# Side-chain swaps in an antibody Fv against a plasmid stabilization system protein

The target was a plasmid stabilization system protein from Bacillota.

Target sequence: MKIHWRRSAVDSLISLDKWRREIELRPMAAFLRRYINEYFQRQDFSIYIPGKDVVIEGYPINLKLLLLSIGKSGPYKVFYRLEKDEIEILLVRHPRQNEI

Starting Fv, numbered sequentially along each chain: VH: DVQLQESGPSLVKPSQTLSLTCSVTGDYNKFLTMSWIRKFPGNRLEYMGFVTYSGLTGYNPSLKSRISITRDTSKNQYYLDLNSVTTEDTATYYCANGTASYWGQGTLVTVSA VL: DIVLTQSPATLSVTPGNSVSLSCRASQSIEDDLHWYQQKSHESPRLLIKYIDRLESGIPSRFSGSGSGTDFTLSINSVETEDFGMYFCQQDKSRNVTFGGGTKLEIK

Backbone model:
Amino acid sequence: MKIHWRRSAVDSLISLDKWRREIELRPMAAFLRRYINEYFQRQDFSIYIPGKDVVIEGYPINLKLLLLSIGKSGPYKVFYRLEKDEIEILLVRHPRQNEI
Amino acid sequence: DVQLQESGPSLVKPSQTLSLTCSVTGDYNKFLTMSWIRKFPGNRLEYMGFVTYSGLTGYNPSLKSRISITRDTSKNQYYLDLNSVTTEDTATYYCANGTASYWGQGTLVTVSA
Amino acid sequence: DIVLTQSPATLSVTPGNSVSLSCRASQSIEDDLHWYQQKSHESPRLLIKYIDRLESGIPSRFSGSGSGTDFTLSINSVETEDFGMYFCQQDKSRNVTFGGGTKLEIK
Repeated sequence: MKIHWRRSAVDSLISLDKWRREIELRPMAAFLRRYINEYFQRQDFSIYIPGKDVVIEGYPINLKLLLLSIGKSGPYKVFYRLEKDEIEILLVRHPRQNEI
Repeated sequence: DVQLQESGPSLVKPSQTLSLTCSVTGDYNKFLTMSWIRKFPGNRLEYMGFVTYSGLTGYNPSLKSRISITRDTSKNQYYLDLNSVTTEDTATYYCANGTASYWGQGTLVTVSA
Repeated sequence: DIVLTQSPATLSVTPGNSVSLSCRASQSIEDDLHWYQQKSHESPRLLIKYIDRLESGIPSRFSGSGSGTDFTLSINSVETEDFGMYFCQQDKSRNVTFGGGTKLEIK
């Protein structure tokens, strides 16, 4: 399983940690990146595709929204596309950040 | 692998509805998003719209009042309906997966009196 | 609407020479730019996705470059099998659009 992090996704992790610092929380970006990579590596996409289809103005077609609960933090929104055997991660957001 | 094949009439009269079927065969990824794309005479491509496996749709704004894209997941079939056609709708129609890495062979539809 | 303008409309080349095809977007599409080839009597074939990621099975003489609004498809040492139409396509948003195409023909 190849996992590609788009620049937008990497930037969203940076923005998440900036937002968390402003509300005096510990950084989560490095952990989230590892957690999300491990989450997708464990999946068998011939059986199940996690998340739900979404159609959002300003965003590409074939987009899925996955909600990840991590401890009491979350759910984190992971926007991604599945293309053959490749995962394209577009955005990671916490629900209390700016809406998309 | 996955094979896509369009089927339907090759001739449609003006003001009628153009209806096409995309049949999916092969042993892979039954959770497809399917797009419809057409090529006009003169080699211009136009993206028409899509339907997700779960049934969500998105349509080209220029077609939104005339187009419907649906699917029947039990038959692995995806459908295009284009209402009120004119000669301007004469084109080769393709279905393609959401990443457009697989395309059907295309079907020429002529709209003529 | 995001308009993709391809140039030139027709490009004549002798096999063995190299060429570059241009695609310009009317606004930034980041890296959501893809290239397709369509030969006579065939369906479009994906060549390159996300500017520069070569699709599996596509010869390495094809490459892509660019960013934001200006994109280039390069073919190093054109072969006779490369003649046909080339299209760029953007999917930055759900209003997917294609360029007008470049016809690559024998000189």

All structures and binding effects here were computed, not measured.

## Design 1

With F to N at heavy-chain position 31, S to V at light-chain position 93 and R to N at light-chain position 94, predicted binding was better than for the starting baseline.

Heavy-chain N31 still rested against target I49, and light-chain V93 against target G58. Light-chain N94 kept the main-chain hydrogen bond to target Y59, which needs no particular side chain, but gave up arginine's contact with target V55. Heavy-chain Y47 also lost contact with target I61. These contacts didn't explain the gain, and no swap was tested alone. All three were carried forward.

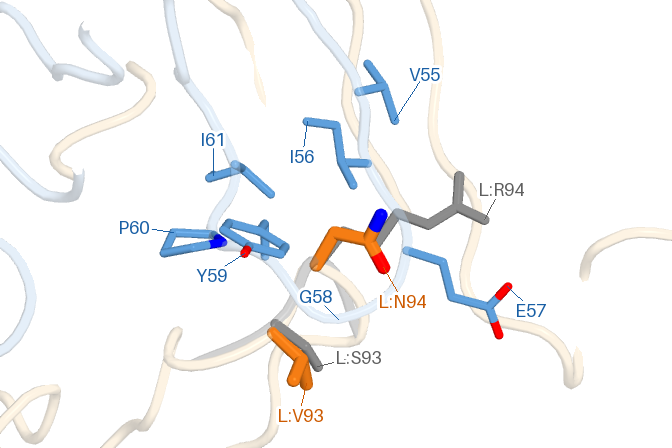
Light-chain R to N at position 94 and S to V at position 93 near target V55, G58 and Y59, with old side chains gray, new ones orange and target residues blue. Only one of the repeated predictions is pictured each time, with dashes for its possible hydrogen bonds; the discussion ignores those that don't recur across predictions.

## Design 2

Given D to F at light-chain position 32, the design was expected to surpass the baseline in binding.

The aspartate had formed a salt bridge with target R6. The phenylalanine instead lay against target P60 and L90, and light-chain V96 picked up contact with target I61. Covering that nonpolar patch was probably worth more than the ion pair, especially as light-chain D31 still paired with target R6. This design became the baseline.

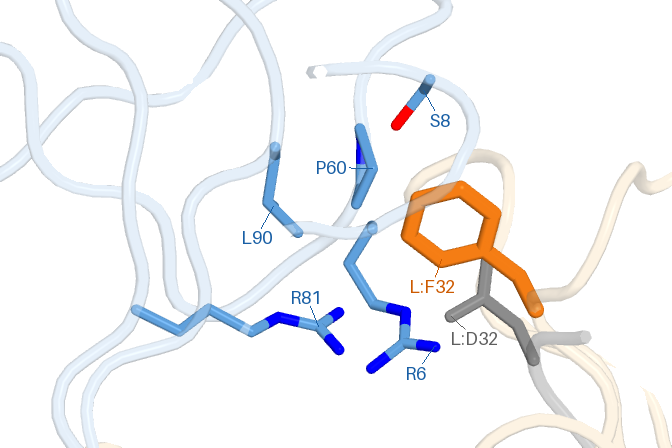
Light-chain D to F at position 32, with target R6, P60 and L90.

## Design 3

This design carried Y to E at heavy-chain position 53, L to F at heavy-chain position 56 and E to L at light-chain position 30, and it underperformed the baseline in predicted binding.

Heavy-chain Y53 had only grazed target D53. Glutamate gained a salt bridge to target K64 but put negative charge beside that aspartate, so repulsion may have outweighed the gain. Heavy-chain F56 covered target D53, V54 and V55 as leucine had, and light-chain position 30 stayed at the fringe near target S8. The swaps were dropped.

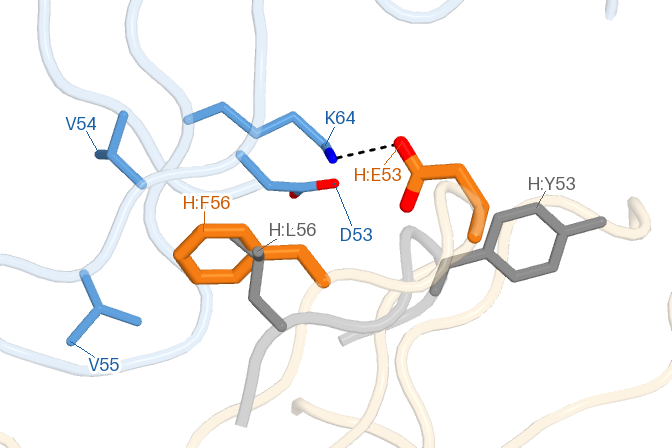
Heavy-chain L to F at position 56 and Y to E at position 53, with target D53, V54, V55 and K64.

## Design 4

With N to D at heavy-chain position 29, the modelled Fv engaged the target about as well as the baseline did.

The asparagine had just brushed target K84, and the aspartate made no lasting contact despite its complementary charge. Light-chain E55 lost its salt bridge to that lysine at no evident cost. The baseline stayed.

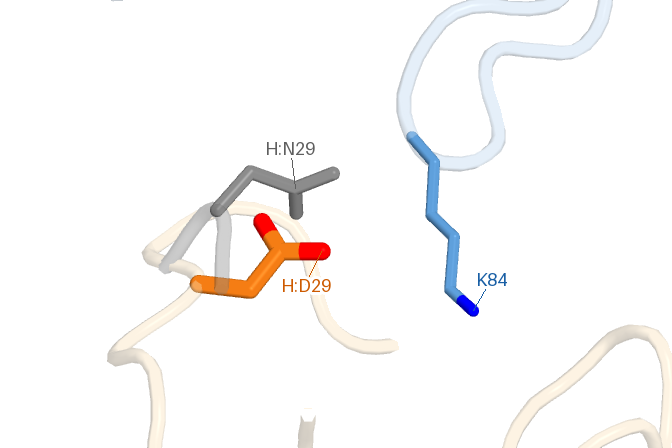
Heavy-chain N to D at position 29, with target K84.

## Design 5

Given Y to S at heavy-chain position 28, binding was expected to roughly equal the baseline's.

The tyrosine had leaned on target K84 and hydrogen-bonded to its backbone. The much shorter serine did neither, but heavy-chain S101 gained contact with the same lysine, perhaps compensating. The swap was not kept.

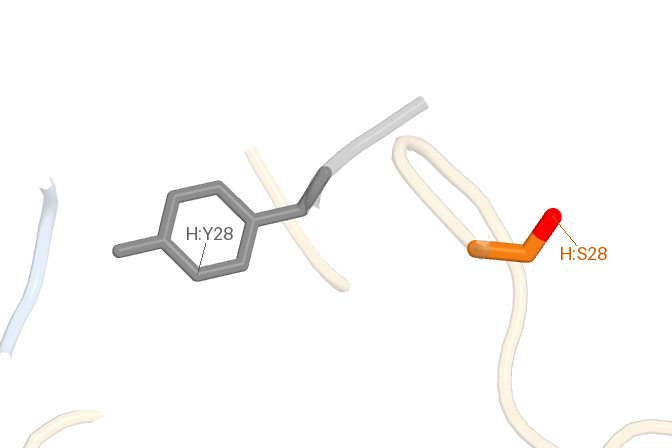
Heavy-chain Y to S at position 28, with the old binder laid onto the new pose and no target residue near enough to draw.

## Design 6

Here the heavy chain carried Y to S at position 28, L to Y at position 32 and T to S at position 99, and predicted binding roughly matched the baseline.

Contact with target K84 again passed from heavy-chain position 28 to heavy-chain S101. Neither residue at heavy-chain position 32 held onto the target. Heavy-chain S99 still touched target E83 but lacked threonine's hydrogen bond, while light-chain K49 gained a salt bridge to that glutamate. These exchanges may have evened out, and no swap was retained.

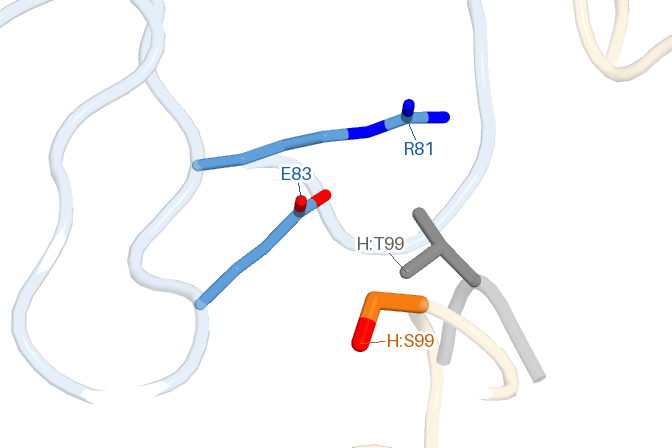
Heavy-chain T to S at position 99, with target R81 and E83.

## Design 7

With L to V at heavy-chain position 56, D to H at light-chain position 31 and Y to W at light-chain position 50, computed binding was far worse than the baseline's.

Light-chain H31 touched target R6 and hydrogen-bonded to it and to target E88, but aspartate's salt bridge was gone. Light-chain Y50 had sat against target R6 and E88 and hydrogen-bonded to target R81. Tryptophan, bulkier and without the hydroxyl, lay against target E83 instead.

The shorter heavy-chain V56 no longer reached target V54, heavy-chain S54 lost part of its hold on target D53, and light-chain V96 left target I61. Disruption around the target's arginines plausibly contributed, though the three effects couldn't be separated. All were discarded.

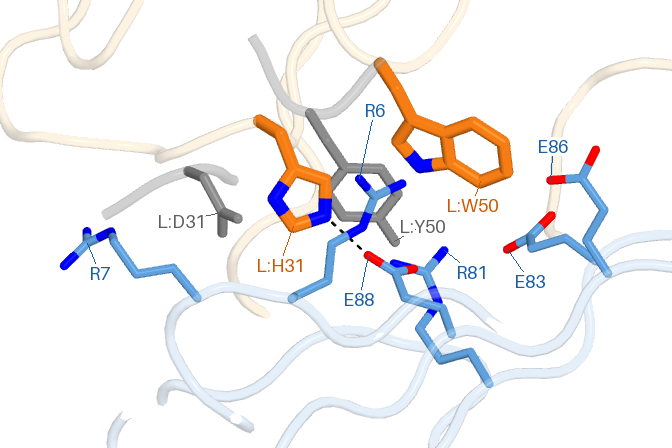
Light-chain Y to W at position 50 and D to H at position 31, with target R6, R81, E83 and E88.

## Design 8

Given F to L at heavy-chain position 50, K to R at light-chain position 92 and V to I at light-chain position 96, binding was expected to fall short of the baseline.

Heavy-chain F50 had spanned target V55 and I61, whereas leucine reached only the latter. Light-chain R92 replaced lysine's glancing contacts with a hydrogen bond to the target G58 backbone, and light-chain I96 touched target I61 as valine had. Thinner hydrophobic coverage was a plausible cause, and the baseline stood.

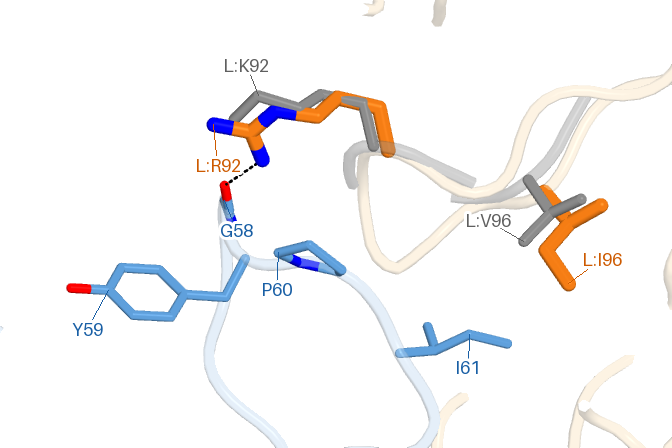
Light-chain K to R at position 92 and V to I at position 96, with target G58 through I61.

## Design 9

This Fv, carrying T to H at heavy-chain position 52, R to I at light-chain position 53 and D to G at light-chain position 91, was predicted to bind less well than the baseline.

Each swap removed polar contacts. Heavy-chain H52 lost threonine's hydrogen bond to target D53, and neighboring heavy-chain S54 lost its own. Light-chain I53 could replace neither arginine's salt bridge to target E88 nor its hydrogen bond to target H4. Light-chain G91 had no carboxylate to pair with target R81.

Light-chain K49 also let go of target E86, and a new hydrogen bond from light-chain Y50 to target E88 apparently didn't cover the losses. Nothing was carried forward.

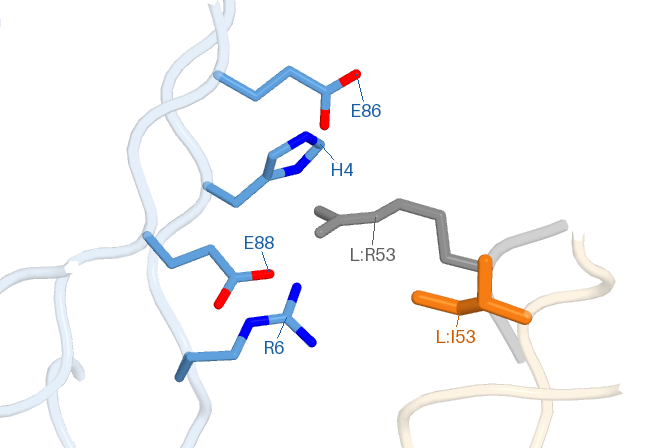
Light-chain R to I at position 53, with target H4, R6, E86 and E88.

## Design 10

With S to V at heavy-chain position 35, T to K at heavy-chain position 52 and R to E at light-chain position 53, modelled binding was far worse than the baseline's.

Heavy-chain V35, like serine, hardly reached target I61. Heavy-chain K52 traded threonine's hydrogen bond to target D53 for a salt bridge and also reached target N62 and the L63 backbone, while heavy-chain S54 lost its backbone hydrogen bond to that aspartate. Light-chain E53 paired with target R6 but abandoned target H4 and E88, although light-chain Y50 gained a hydrogen bond to the latter.

The new ion pairs looked attractive, so the contacts didn't readily explain a drop this large. Losing the arginine may have contributed. The swaps were dropped.

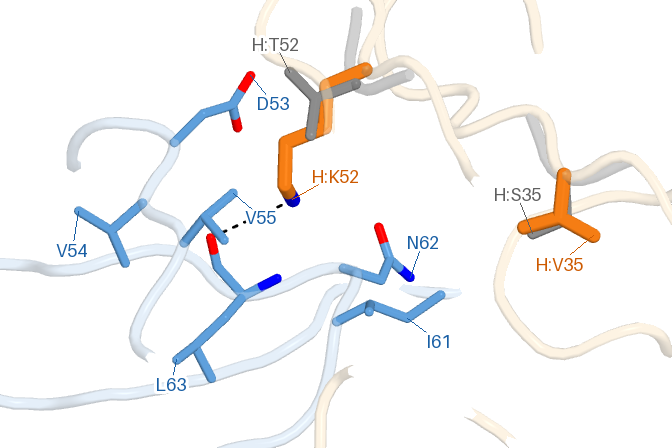
Heavy-chain T to K at position 52 and S to V at position 35, with target D53, I61, N62 and L63.

## Design 11

Given only R to N at light-chain position 53, the design was expected to fall short of the baseline in binding.

Arginine had lain against target H4, hydrogen-bonded to it and paired with target E88. The short, neutral asparagine merely skimmed target R6. This isolated the position and suggested that arginine's reach and charge outweighed any repulsion from target R6, consistent with designs 9 and 10. The arginine stayed.

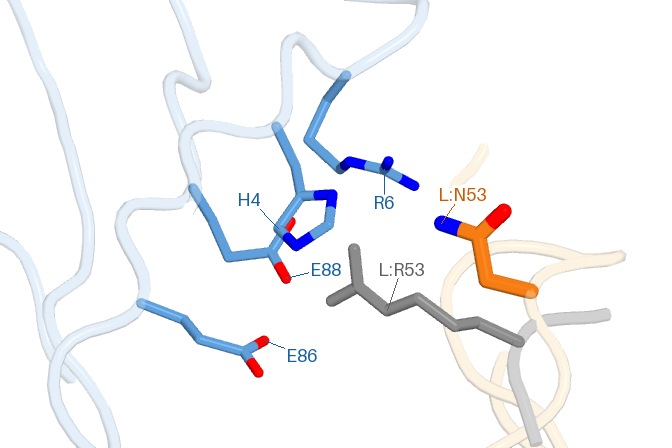
Light-chain R to N at position 53, with target H4, R6, E86 and E88.

## Design 12

This design carried heavy-chain swaps of T to S at position 33, G to S at position 98 and T to S at position 99, and it roughly matched the baseline in computed binding.

Heavy-chain S33 lost threonine's hydrogen bond and close fit to target N62, but heavy-chain S98 settled against that residue, possibly compensating. Heavy-chain S99 touched target E83 without the former hydrogen bond. Light-chain K49 switched from target E86 to E83, heavy-chain N31 lost a hydrogen bond to target K64, and light-chain E55 parted from target K84. The baseline was kept.

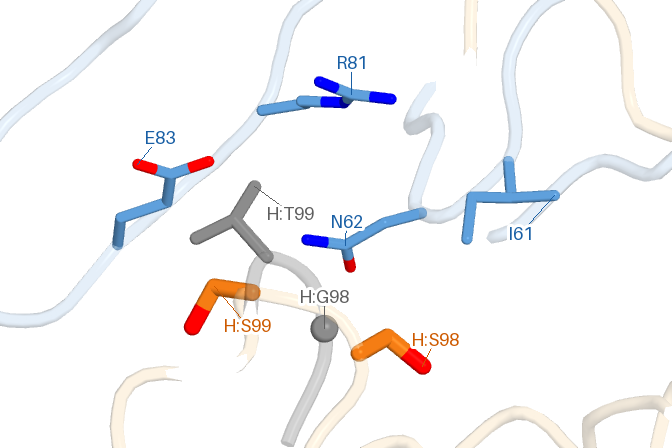
Heavy-chain T to S at position 99 and G to S at position 98, with target I61, N62, R81 and E83.

## Design 13

With heavy-chain swaps of Y to R at position 28, S to G at position 54 and G to V at position 98, predicted binding was about as good as the baseline's.

Heavy-chain R28 and G54 lost their predecessors' contacts with target K84 and D53, respectively. Heavy-chain N31 left target I49 and K64, and heavy-chain T33 lost its hydrogen bond to target N62. Heavy-chain V98, however, nestled against target I61 and N62, which glycine had scarcely reached. That added packing may have offset the losses. The swaps were not adopted.

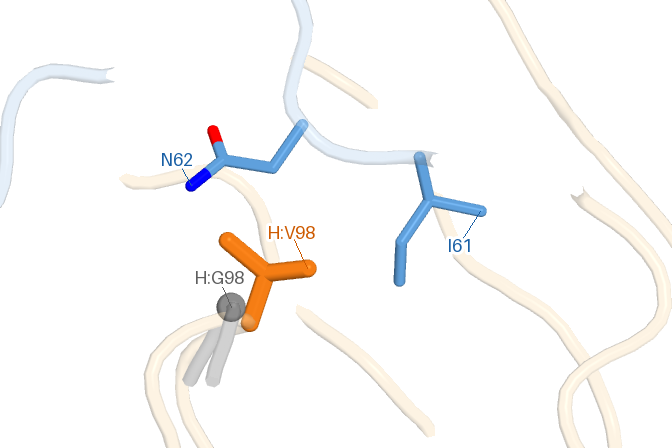
Heavy-chain G to V at position 98, with target I61 and N62.

## Design 14

Given Y to R at heavy-chain position 102, the design was expected to bind about as well as the baseline.

Tyrosine had rested on target K84, whereas arginine, sharing the lysine's charge, found no stable partner. The salt bridge from light-chain E55 to that lysine also disappeared, suggesting that neither contact mattered much. The baseline stayed.

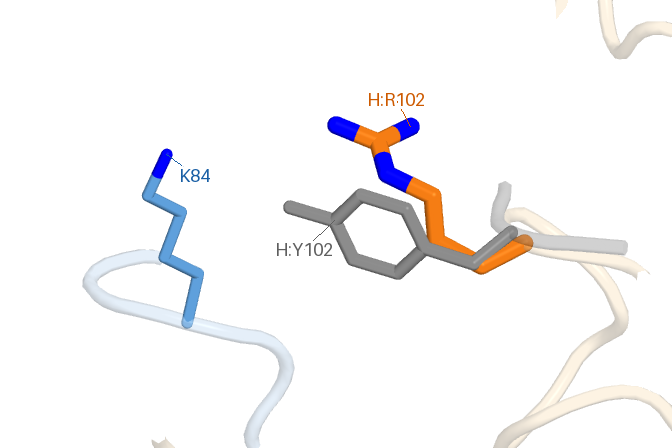
Heavy-chain Y to R at position 102, with target K84.

## Design 15

This Fv carried E to S at light-chain position 30 and roughly matched the baseline in modelled binding.

Glutamate had only grazed target S8, and serine did little more at target R7 and S8, as one would expect at the rim of an interface. Light-chain K49 gained a salt bridge to target E83 without evident benefit. The swap was not kept.

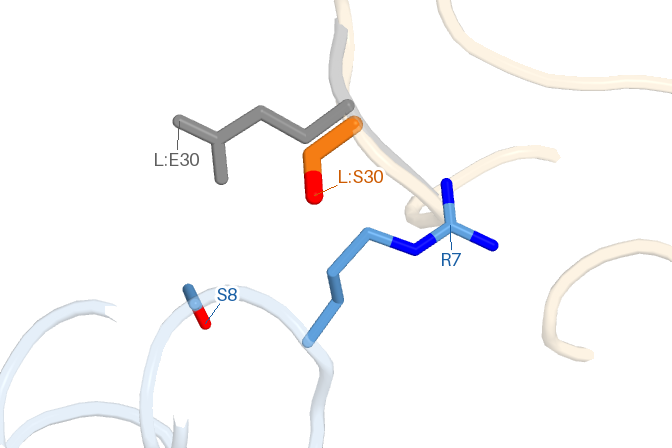
Light-chain E to S at position 30, with target R7 and S8.

## Design 16

With heavy-chain swaps of N to I at position 29, Y to V at position 53 and T to S at position 99, predicted binding was about level with the baseline.

Heavy-chain I29 lost a faint contact with target K84, and heavy-chain V53 was as marginal to target D53 as tyrosine had been. Heavy-chain S99, which shares threonine's hydroxyl, this time kept both the packing and the hydrogen bond with target E83. Little changed at the interface, and the baseline stood.

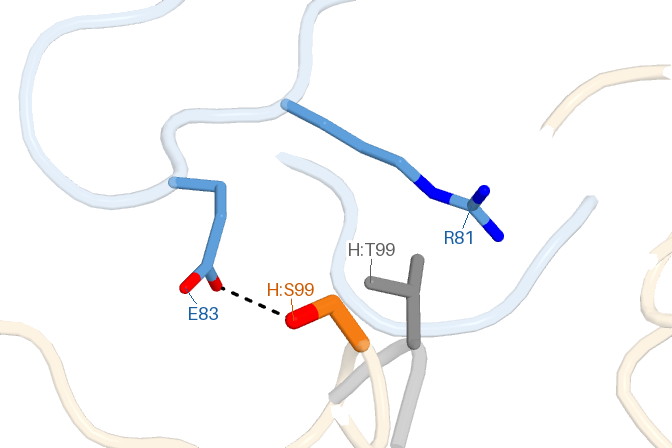
Heavy-chain T to S at position 99, beside target R81 and E83.

## The final design and what the predictions favored

Design 2 was the best overall, with a confidently modelled interface and far better predicted binding than the start. It carried heavy-chain N31 and light-chain F32, V93 and N94.

Final Fv: VH: DVQLQESGPSLVKPSQTLSLTCSVTGDYNKNLTMSWIRKFPGNRLEYMGFVTYSGLTGYNPSLKSRISITRDTSKNQYYLDLNSVTTEDTATYYCANGTASYWGQGTLVTVSA VL: DIVLTQSPATLSVTPGNSVSLSCRASQSIEDFLHWYQQKSHESPRLLIKYIDRLESGIPSRFSGSGSGTDFTLSINSVETEDFGMYFCQQDKVNNVTFGGGTKLEIK

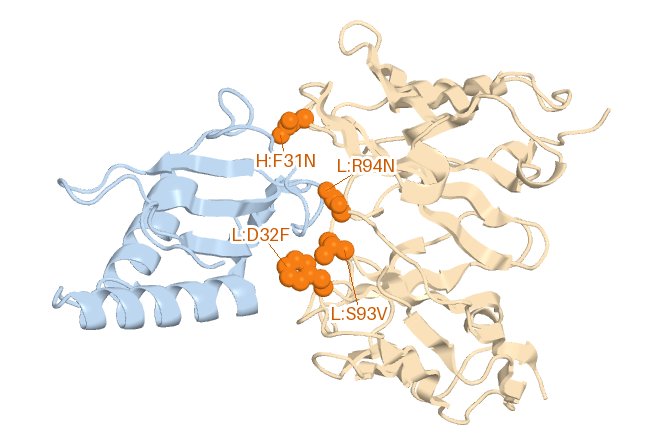
The whole final complex, with the target pale blue, the binder pale orange and side chains that differ from the start as orange spheres.

The clearest preferences came from single swaps. The predictions favored an aromatic ring over an acid at light-chain position 32, covering target P60 and L90. They also favored a long, positive arginine at light-chain position 53, reaching target H4 and E88.

Combined swaps gave less certain support for acids at light-chain positions 31 and 91, facing target R6 and R81, with light-chain Y50 contacting both. They likewise favored heavy-chain F50 across target V55 and I61, a small hydroxyl side chain at heavy-chain position 52 beside target D53, and heavy-chain L56 along target D53 to V55. Heavy-chain N31 and light-chain V93 and N94 were supported only as a group.

Heavy-chain positions 28, 29, 99 and 102 and light-chain position 30 could change without predicted gain or loss. The predictions argued against replacing light-chain R53 and, more tentatively, against placing an acid beside target D53, shrinking the hydrophobic side chains around target V55, or giving up established polar contacts for new salt bridges.